# Shaping a nanobody against an ant GIY-YIG protein

The starting design is a nanobody that sits against a GIY-YIG domain-containing protein from the ant Ooceraea biroi, using its CDR2 and CDR3 loops and part of its framework.

Target: MSYNQVDRNNGKECITIPYIKNLSENIERILRGVGFKVLFTIPKKLDRMIRRGKDTLPKDKQTNVVYRINCLQCDASYVGQTKRHVETRLKEHRADVKKVVSDQSVVSKHRLTFNHEFDWSDPDVLHRDAFNRRREIAEMYFIKKQDRPVNLQKDTDSLPGVYDSIIRRT

Starting nanobody: QVQLVESGGGLVRPGGSLRLSCAASGSFLDSPSYGWYRQAPGKQRELVARINSRGITYYADSVKGRFTISRDNAKNAVYLQMNSLKPEDTAVYYCNAKNYSYTYKTYWGQGTQVTVSS

Here is the predicted structure of the unmutated complex.
């Protein structure tokens, strides 16, 4: 099992993260852009556990994924991650508009503020990883890659809390 | 790296038909989602029709029953058949594609003018 480690004793802000196939170079660029020295570990073979399922599963039946849904009317997109079926998470997003306004997700706020709708039938699967930490890192990377994330632009400028604690040492 | 080029716009009388085409140059790693949007002077760009990677279509209420979106994956192309055109359909029409590869970009064409006028 691979895992991330923060090296707190060095003068530079170093972070050790598991190597993420097809993503590592861009993750390194992002983290180096905010002042980190990035070291990669070779991940243990949790990827083989995912592959023992059917790689041909429909996108909405996949689990342990980073996914994207796109607004039909504008360029907005939402990136999330889930260990459950994607369709289960999308049903939750779709139903969220019924909550009181203060509890509504950013997806629901977009739908109601603009009278827009997402394409619930064709989520993108951006990454599959049974290891929660790598999936979280991939989620953050893909949020940064979106042209128009659903949140207000300033609400998406911050890294998730784990990266915030790392960046604060700079 | 992907460019979208629209064609097929022009001047047409009310009740007429036009067929818009959009061809992608470059390559997508996965089957993209395509859409047609339009913008009249002084108005915001609006969705006209979209077809996703599974072939499921969505239409704005104002064009439902008159317009048909389709795709040809072998040619990396998307089409909009526009029938029973009305003056309110006058706009610049833009092709859009959403990329499913690790590059994860949205692409827009330069637009093609459609004018519906006597």
């Amino acid at each position: 099992m691979s895992y991330n480690q923060v090296d707190r004793n060095n003068g530079k802000e170093c972070i050790t993260i598991p190597y993420i196939k097809n993503l590592s170079e861009n993750i390194e660029r992002i983290l180096r852009g905010v002042g980190f020295k990035v070291l990669f570990t070779i991940p243990k073979k949790l990827d083989r556990m995912i592959r023992r399922g059917k790689d041909t599963l429909p996108k909405d039946k996949q689990t342990n994924v980073v996914y994207r849904i796109n607004c039909l009317q504008c360029d907005a997109s939402y990136v999330g991650q889930t260990k459950r079926h994607v369709e289960t998470r999308l049903k939750e997003h779709r139903a969220d508009v019924k909550k009181v306004v203060s509890d509504q997700s950013v997806v629901s706020k977009h739908r109601l503020t603009f009278n827009h709708e997402f394409d619930w039938s064709d989520p993108d699967v951006l990454h599959r990883d049974a290891f929660n930490r790598r999936r979280e890192i991939a989620e953050m990377y893909f949020i940064k890659k979106q042209d128009r994330p659903v949140n207000l632009q300033k609400d998406t400028d911050s890294l998730p809390g784990v990266y915030d604690s790392i960046i604060r040492r700079t | 790296q992907v460019q979208l080029v629209e064609s097929g716009g022009g001047l047409v009388r009310p009740g007429g038909s036009l067929r818009l085409s959009c061809a992608a140059s470059g390559s997508f790693l996965d089957s993209p989602s395509y859409g047609w949007y339009r913008q009249a002077p002084g108005k915001q760009r609006e969705l006209v029709a979209r077809i996703n990677s599974r072939g499921i279509t969505y239409y704005a209420d104002s064009v439902k029953g008159r317009f048909t979106i389709s795709r040809d994956n072998a040619k990396n192309a998307v089409y909009l058949q526009m029938n029973s055109l009305k003056p309110e359909d006058t706009a610049v029409y833009y092709c859009n594609a959403k990329n499913y590869s690790y590059t994860y970009k949205t692409y827009w064409g330069q637009g093609t003018q459609v004018t519906v006028s006597s």

Numbering is sequential along each chain, with no antibody scheme. In CDR2, Asn52, Ser53, Arg54 and Tyr58 hydrogen-bond to a target patch formed by Asp119, Ser121 and Asp122. The nanobody's Tyr37, Leu47, Arg50, Thr106 and Trp108 meet the target loop from Leu72 to Asp75, while three CDR3 tyrosines reach target Asp124, Phe142 and Arg68. All structures and outcomes here are computed, not measured.

## 1. Position 100

Glutamate in place of Tyr100 is predicted to bind far more weakly. The tyrosine hydrogen-bonds to target Asp122 and rests against Asp124, whereas the mutant has no reliable placement. Those acidic neighbours probably repel the added negative charge.

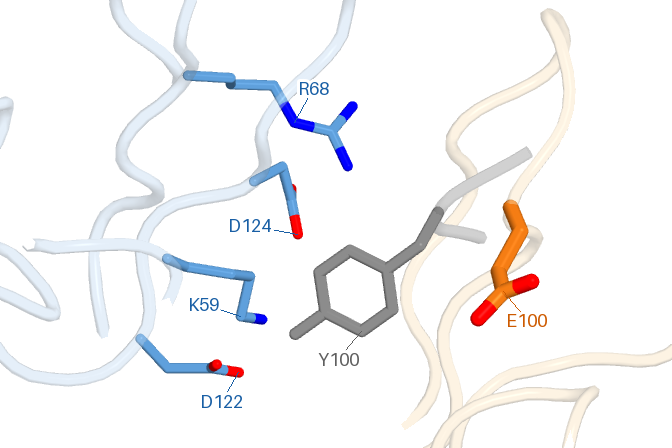
Glutamate (orange) in place of Tyr100 (gray), with target Asp122 and Asp124 in blue. These views use one predicted model apiece and draw its polar contacts as dashes; the text counts only contacts that most of the models share.

## 2. Positions 56, 58 and 103

Valine in place of Ile56, threonine in place of Tyr58 and serine in place of Thr103 leave predicted binding about level, and are not kept. Positions 56 and 103 still only graze the target. Thr58 gives up the tyrosine's hydrogen bonds to target Asp119 and Ser121, and binder Tyr100 loses its bond to target Asp122, so these bonds seem dispensable here.

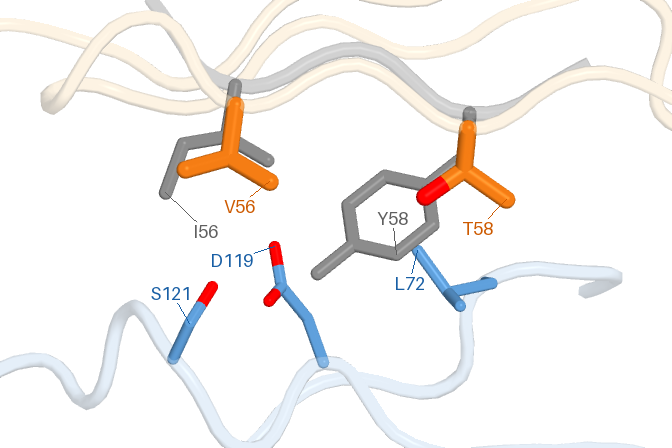
Threonine in place of Tyr58 and valine in place of Ile56, with target Leu72, Asp119 and Ser121.

## 3. Positions 50 and 58

With proline in place of Arg50 and leucine in place of Tyr58, the mutant comes out far behind in the prediction. Both original residues lean on target Leu72, and no dependable complex emerges without them. Proline may distort the backbone, though its effect is not isolated.

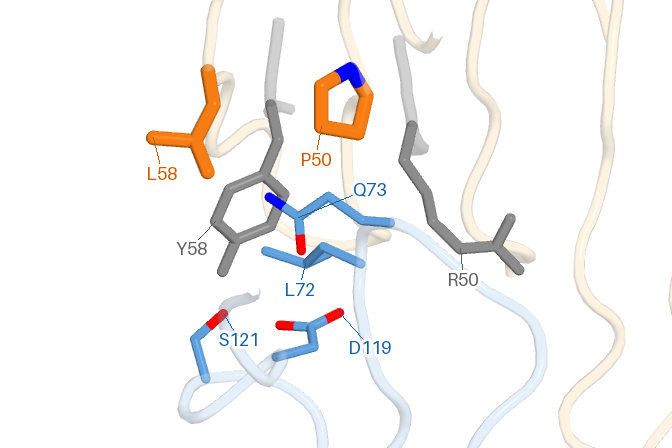
Proline in place of Arg50 and leucine in place of Tyr58, with target Leu72 and Asp119.

## 4. Positions 58 and 102

Glutamate in place of Tyr58 and proline in place of Tyr102 are predicted to diminish binding sharply. The rings normally touch target Asp119 and Phe142 respectively; the new contacts are uncertain. Charge repulsion or a bent CDR3 could be responsible.

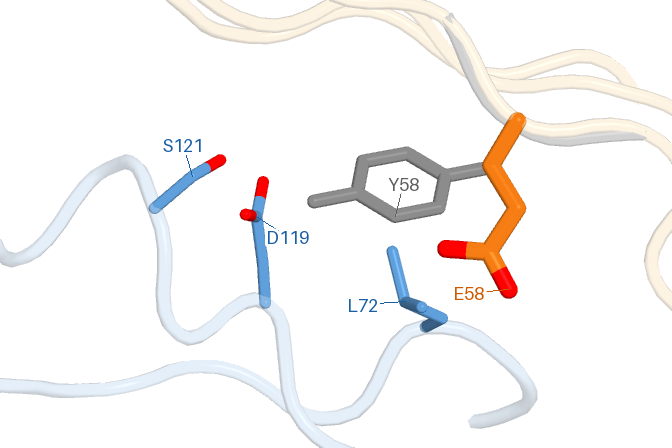
Glutamate in place of Tyr58, laid onto the earlier pose, with target Leu72, Asp119 and Ser121.

## 5. Positions 52 and 58

Phenylalanine in place of Asn52, with proline in place of Tyr58, falls far behind in the prediction. Neither new side chain can supply the original hydrogen bonds to target Asp119 and Ser121, which may be why the mutant finds no convincing fit.

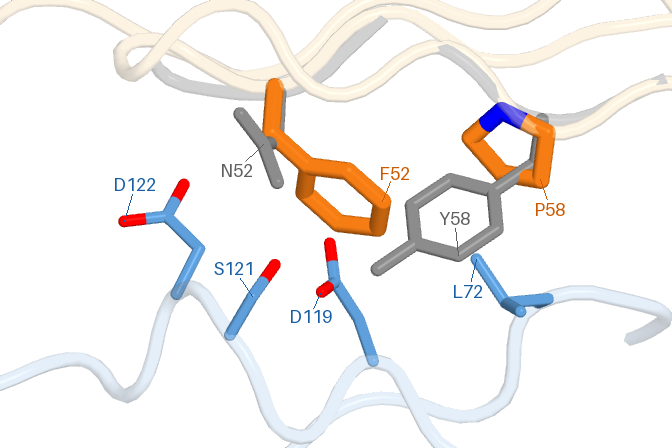
Phenylalanine in place of Asn52 and proline in place of Tyr58, laid onto the earlier pose, with target Asp119 and Ser121.

## 6. Positions 50, 53 and 106

A mutant with lysine in place of Arg50, arginine in place of Ser53 and serine in place of Thr106 is predicted to bind much more weakly. The original residues contact target Leu72, Asp122 and Asp75 respectively. Arginine might crowd the small serine's site, but without a trustworthy complex the cause is unclear.

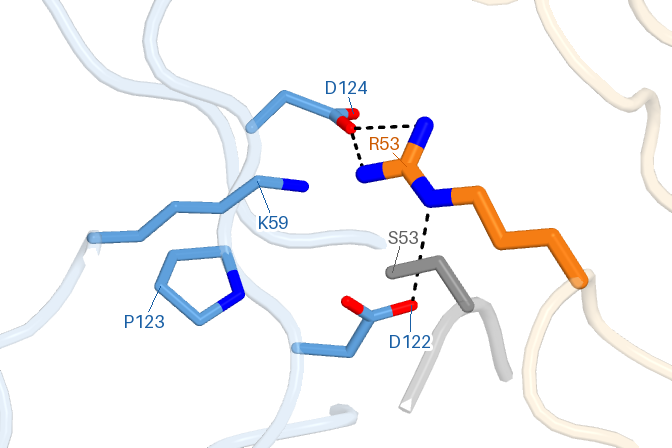
Arginine in place of Ser53, with target Lys59, Asp122 and Asp124.

## 7. Positions 52, 58 and 99

Alanine in place of Asn52, asparagine in place of Tyr58 and aspartate in place of Asn99 greatly diminish predicted binding. The binding mode becomes uncertain. Asn99 only brushes target Arg68, so losing the bonds from binder Asn52 to target Asp119 and Ser121 is a plausible, unproven cause.

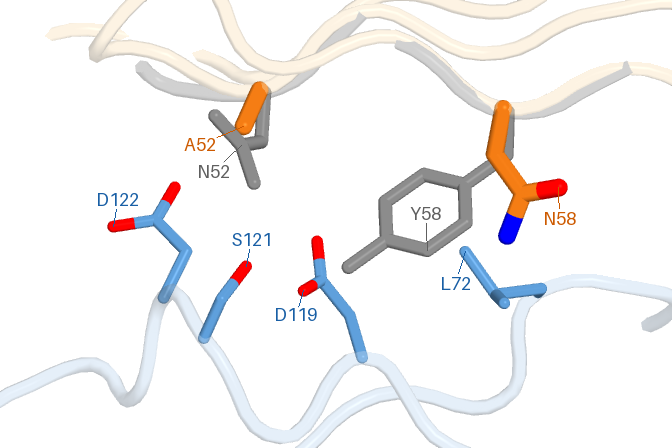
Alanine in place of Asn52 and asparagine in place of Tyr58, laid onto the earlier pose, with target Asp119 and Ser121.

## 8. Positions 52, 96 and 100

Serine in place of both Asn52 and Tyr100, with lysine in place of Asn96, comes out far behind in the prediction. Asn96 hardly reaches target Asp75, but the other two both engage target Asp122. Shortening them together may explain the lack of a settled pose.

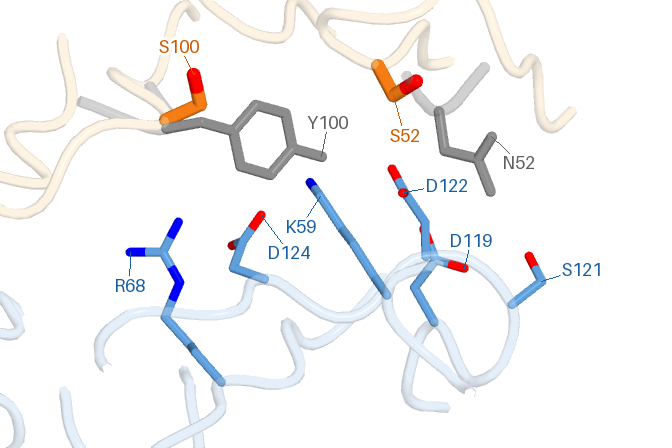
Serine in place of Asn52 and Tyr100, with target Asp119, Asp122 and Asp124.

## 9. Position 50

Lysine in place of Arg50, alone, is predicted to bind far more weakly. Arginine lies against target Leu72, while the lysine mutant cannot be placed reliably. Since the charge is unchanged, arginine's reach and flat guanidinium group probably matter. This mutation could also account for mutant 6.

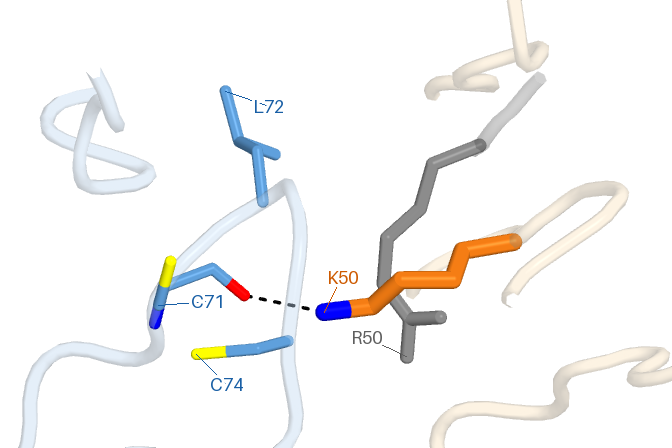
Lysine in place of Arg50, with target Cys71, Leu72 and Cys74.

## 10. Positions 100 and 106

With phenylalanine in place of Tyr100 and glutamate in place of Thr106, predicted binding drops steeply. No credible complex results. Phenylalanine cannot hydrogen-bond to target Asp122, but mutant 2 tolerates that loss, so suspicion falls more on the new acid beside target Asp75.

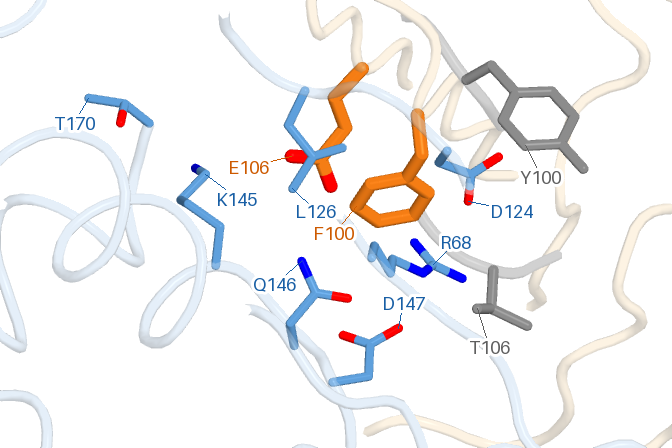
Phenylalanine in place of Tyr100 and glutamate in place of Thr106, with target Arg68, Asp124 and Lys145.

## 11. Position 98

Arginine in place of Lys98 comes out about even in the prediction and is not kept. Lysine only skims the target, whereas arginine hydrogen-bonds to the backbone of target Cys71 and Cys74. Binder Asn52 meanwhile loses its bond to target Asp119, perhaps cancelling the gain.

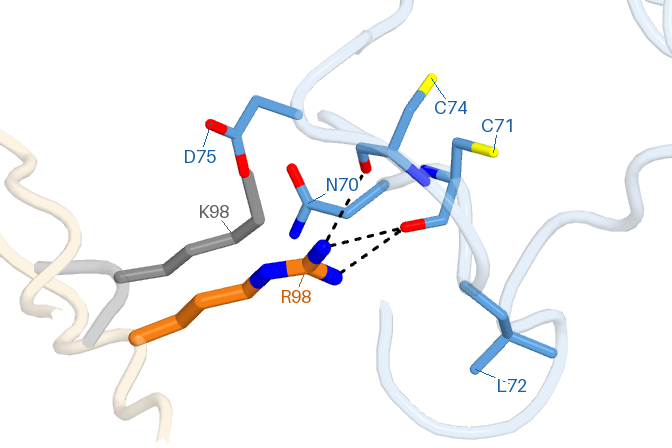
Arginine in place of Lys98, with target Cys71, Cys74 and Asp75.

## 12. Position 56

Arginine in place of Ile56 is predicted to diminish binding. It makes fuller contact with target Ser121, but binder Leu47 parts from target Leu72 and Gln73. The local gain appears to cost more valuable framework packing.

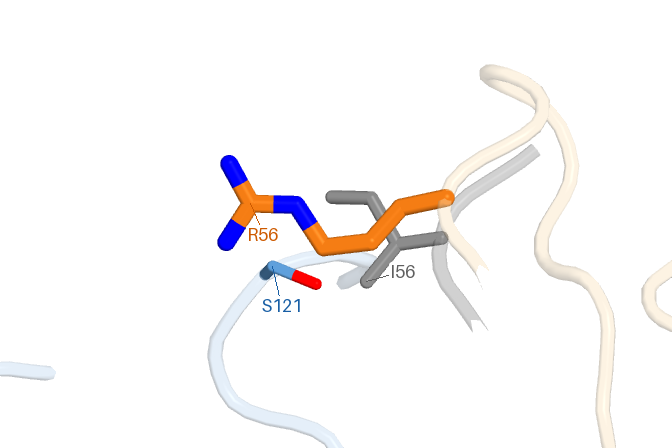
Arginine in place of Ile56, with target Ser121.

## 13. Positions 58 and 102

Arginine in place of Tyr58 and phenylalanine in place of Tyr102 put the mutant far behind in the prediction. Its pose is unresolved. Phenylalanine retains the ring that meets target Phe142, making arginine beside target Leu72 the likelier, though unconfirmed, cause.

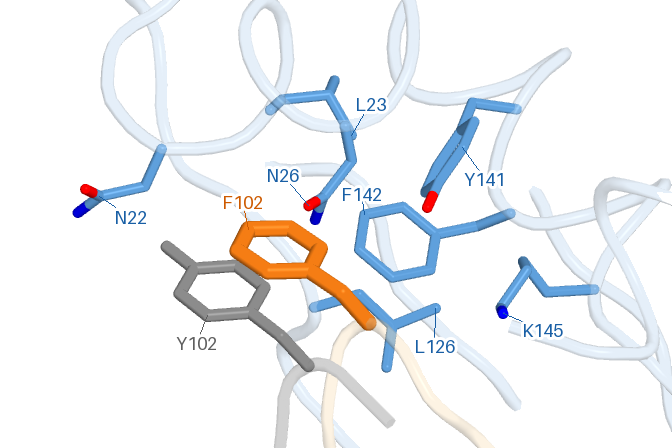
Phenylalanine in place of Tyr102, with target Tyr141, Phe142 and Lys145.

## 14. Position 32

Lysine in place of Pro32 is predicted to boost binding, and this mutant replaces the starting nanobody as the best design so far. The CDR1 proline has no steady contact, and lysine only just reaches target Asp122. So slight a contact explains little, but attraction to the acidic patch or a freer loop may help.

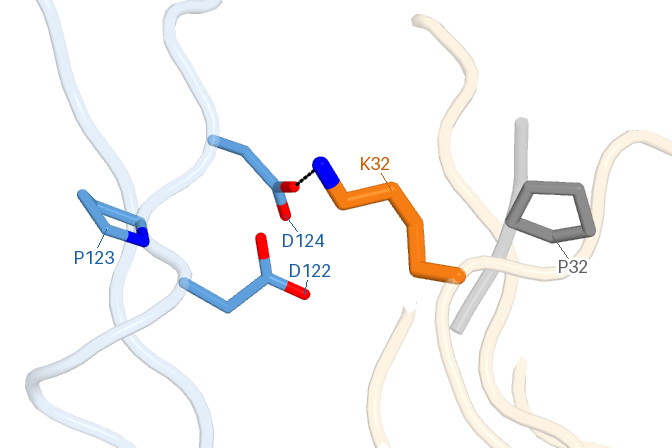
Lysine in place of Pro32, with target Asp122, Pro123 and Asp124.

## 15. Positions 98, 102 and 104

With arginine in place of Lys98, isoleucine in place of Tyr102 and leucine in place of Tyr104, the mutant is predicted to bind more tightly than the best design so far. All three mutations are carried forward.

The pose shifts, and Arg98 again bonds to the backbone of target Cys71 and Cys74. Ile102 keeps the contact with target Phe142, adds Lys145, and hydrogen-bonds through its backbone to target Arg68 and Gln146. Leu104 leaves target Arg68, stays against Asn70 and makes its own backbone bond to Gln146. Binder Tyr37 and Arg50 also gain bonds to the target backbone. Smaller side chains may let CDR3 settle closer, although no single mutation can take the credit.

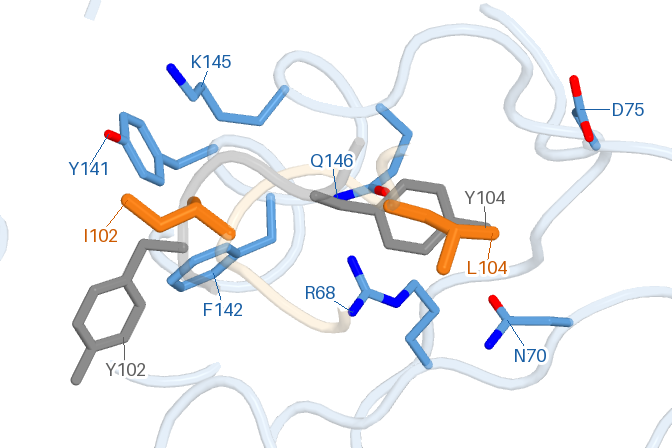
Isoleucine in place of Tyr102 and leucine in place of Tyr104, with target Arg68, Phe142 and Gln146.

## 16. Positions 57 and 106

Alanine in place of Thr57 and serine in place of Thr106 come out ahead in the prediction, and both are kept. Position 57 has no steady contact before or after. Ser106 retains threonine's hydrogen bond to target Asp75 and trades packing for a backbone bond. Binder Lys32 gains a salt bridge and hydrogen bond to target Asp122, despite nearing the target's positive Lys59, while binder Arg54 and Tyr100 lose contacts with that aspartate. The benefit may lie in this wider rearrangement.

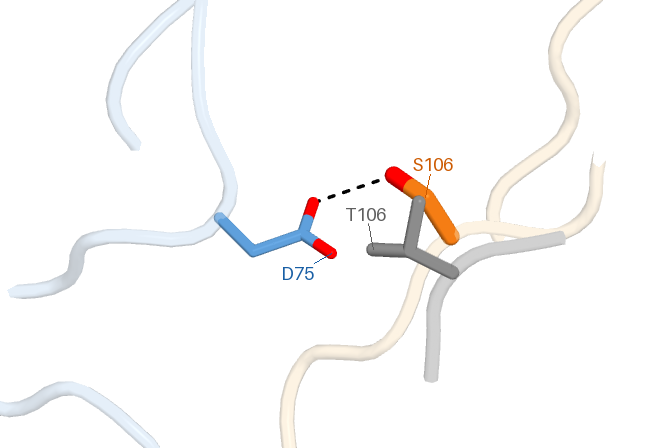
Serine in place of Thr106, with target Asp75.

## 17. Position 103

Isoleucine in place of Thr103 leaves predicted binding essentially unchanged and is not kept. A hydrogen bond to the backbone of target Lys145 gives way to packing against that residue and Asp147, apparently an even trade.

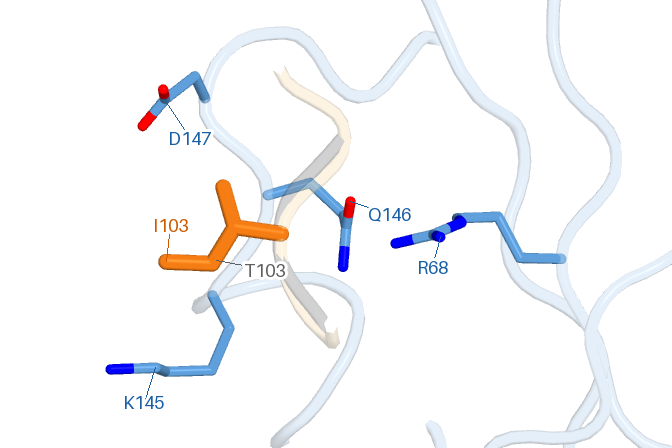
Isoleucine in place of Thr103, with target Lys145 and Asp147.

## What the target wants

The best design overall is mutant 16, carrying Lys32, Ala57, Arg98, Ile102, Leu104 and Ser106. It is predicted to bind far more tightly than the start, with a confidently modelled interface.

Final nanobody: QVQLVESGGGLVRPGGSLRLSCAASGSFLDSKSYGWYRQAPGKQRELVARINSRGIAYYADSVKGRFTISRDNAKNAVYLQMNSLKPEDTAVYYCNARNYSITLKSYWGQGTQVTVSS

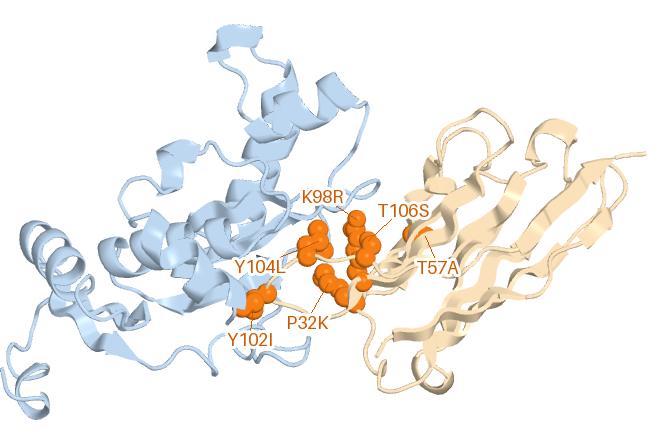
The final complex, with the target pale blue, the nanobody pale orange and mutated side chains as orange spheres.

The predictions favor positive and hydrogen-bonding side chains facing the target's aspartates. Binder Lys32 pairs with target Asp122 and Asp124, binder Asn52 and Ser53 bond to the same patch, and binder Arg98 and Ser106 hold target Asp75. Around target Leu72 and Gln73, they favor keeping the binder's Arg50, supported by Tyr37 and Leu47. In CDR3, aliphatic residues at 102 and 104, introduced alongside Arg98, accompany backbone bonds to target Arg68 and Gln146.

The clearest binder changes to avoid are glutamate at 100, lysine at 50 and, less severely, arginine at 56. Every mutant that adds an acid or replaces Asn52 also falls far behind in the prediction, although most of that evidence comes from combined mutations.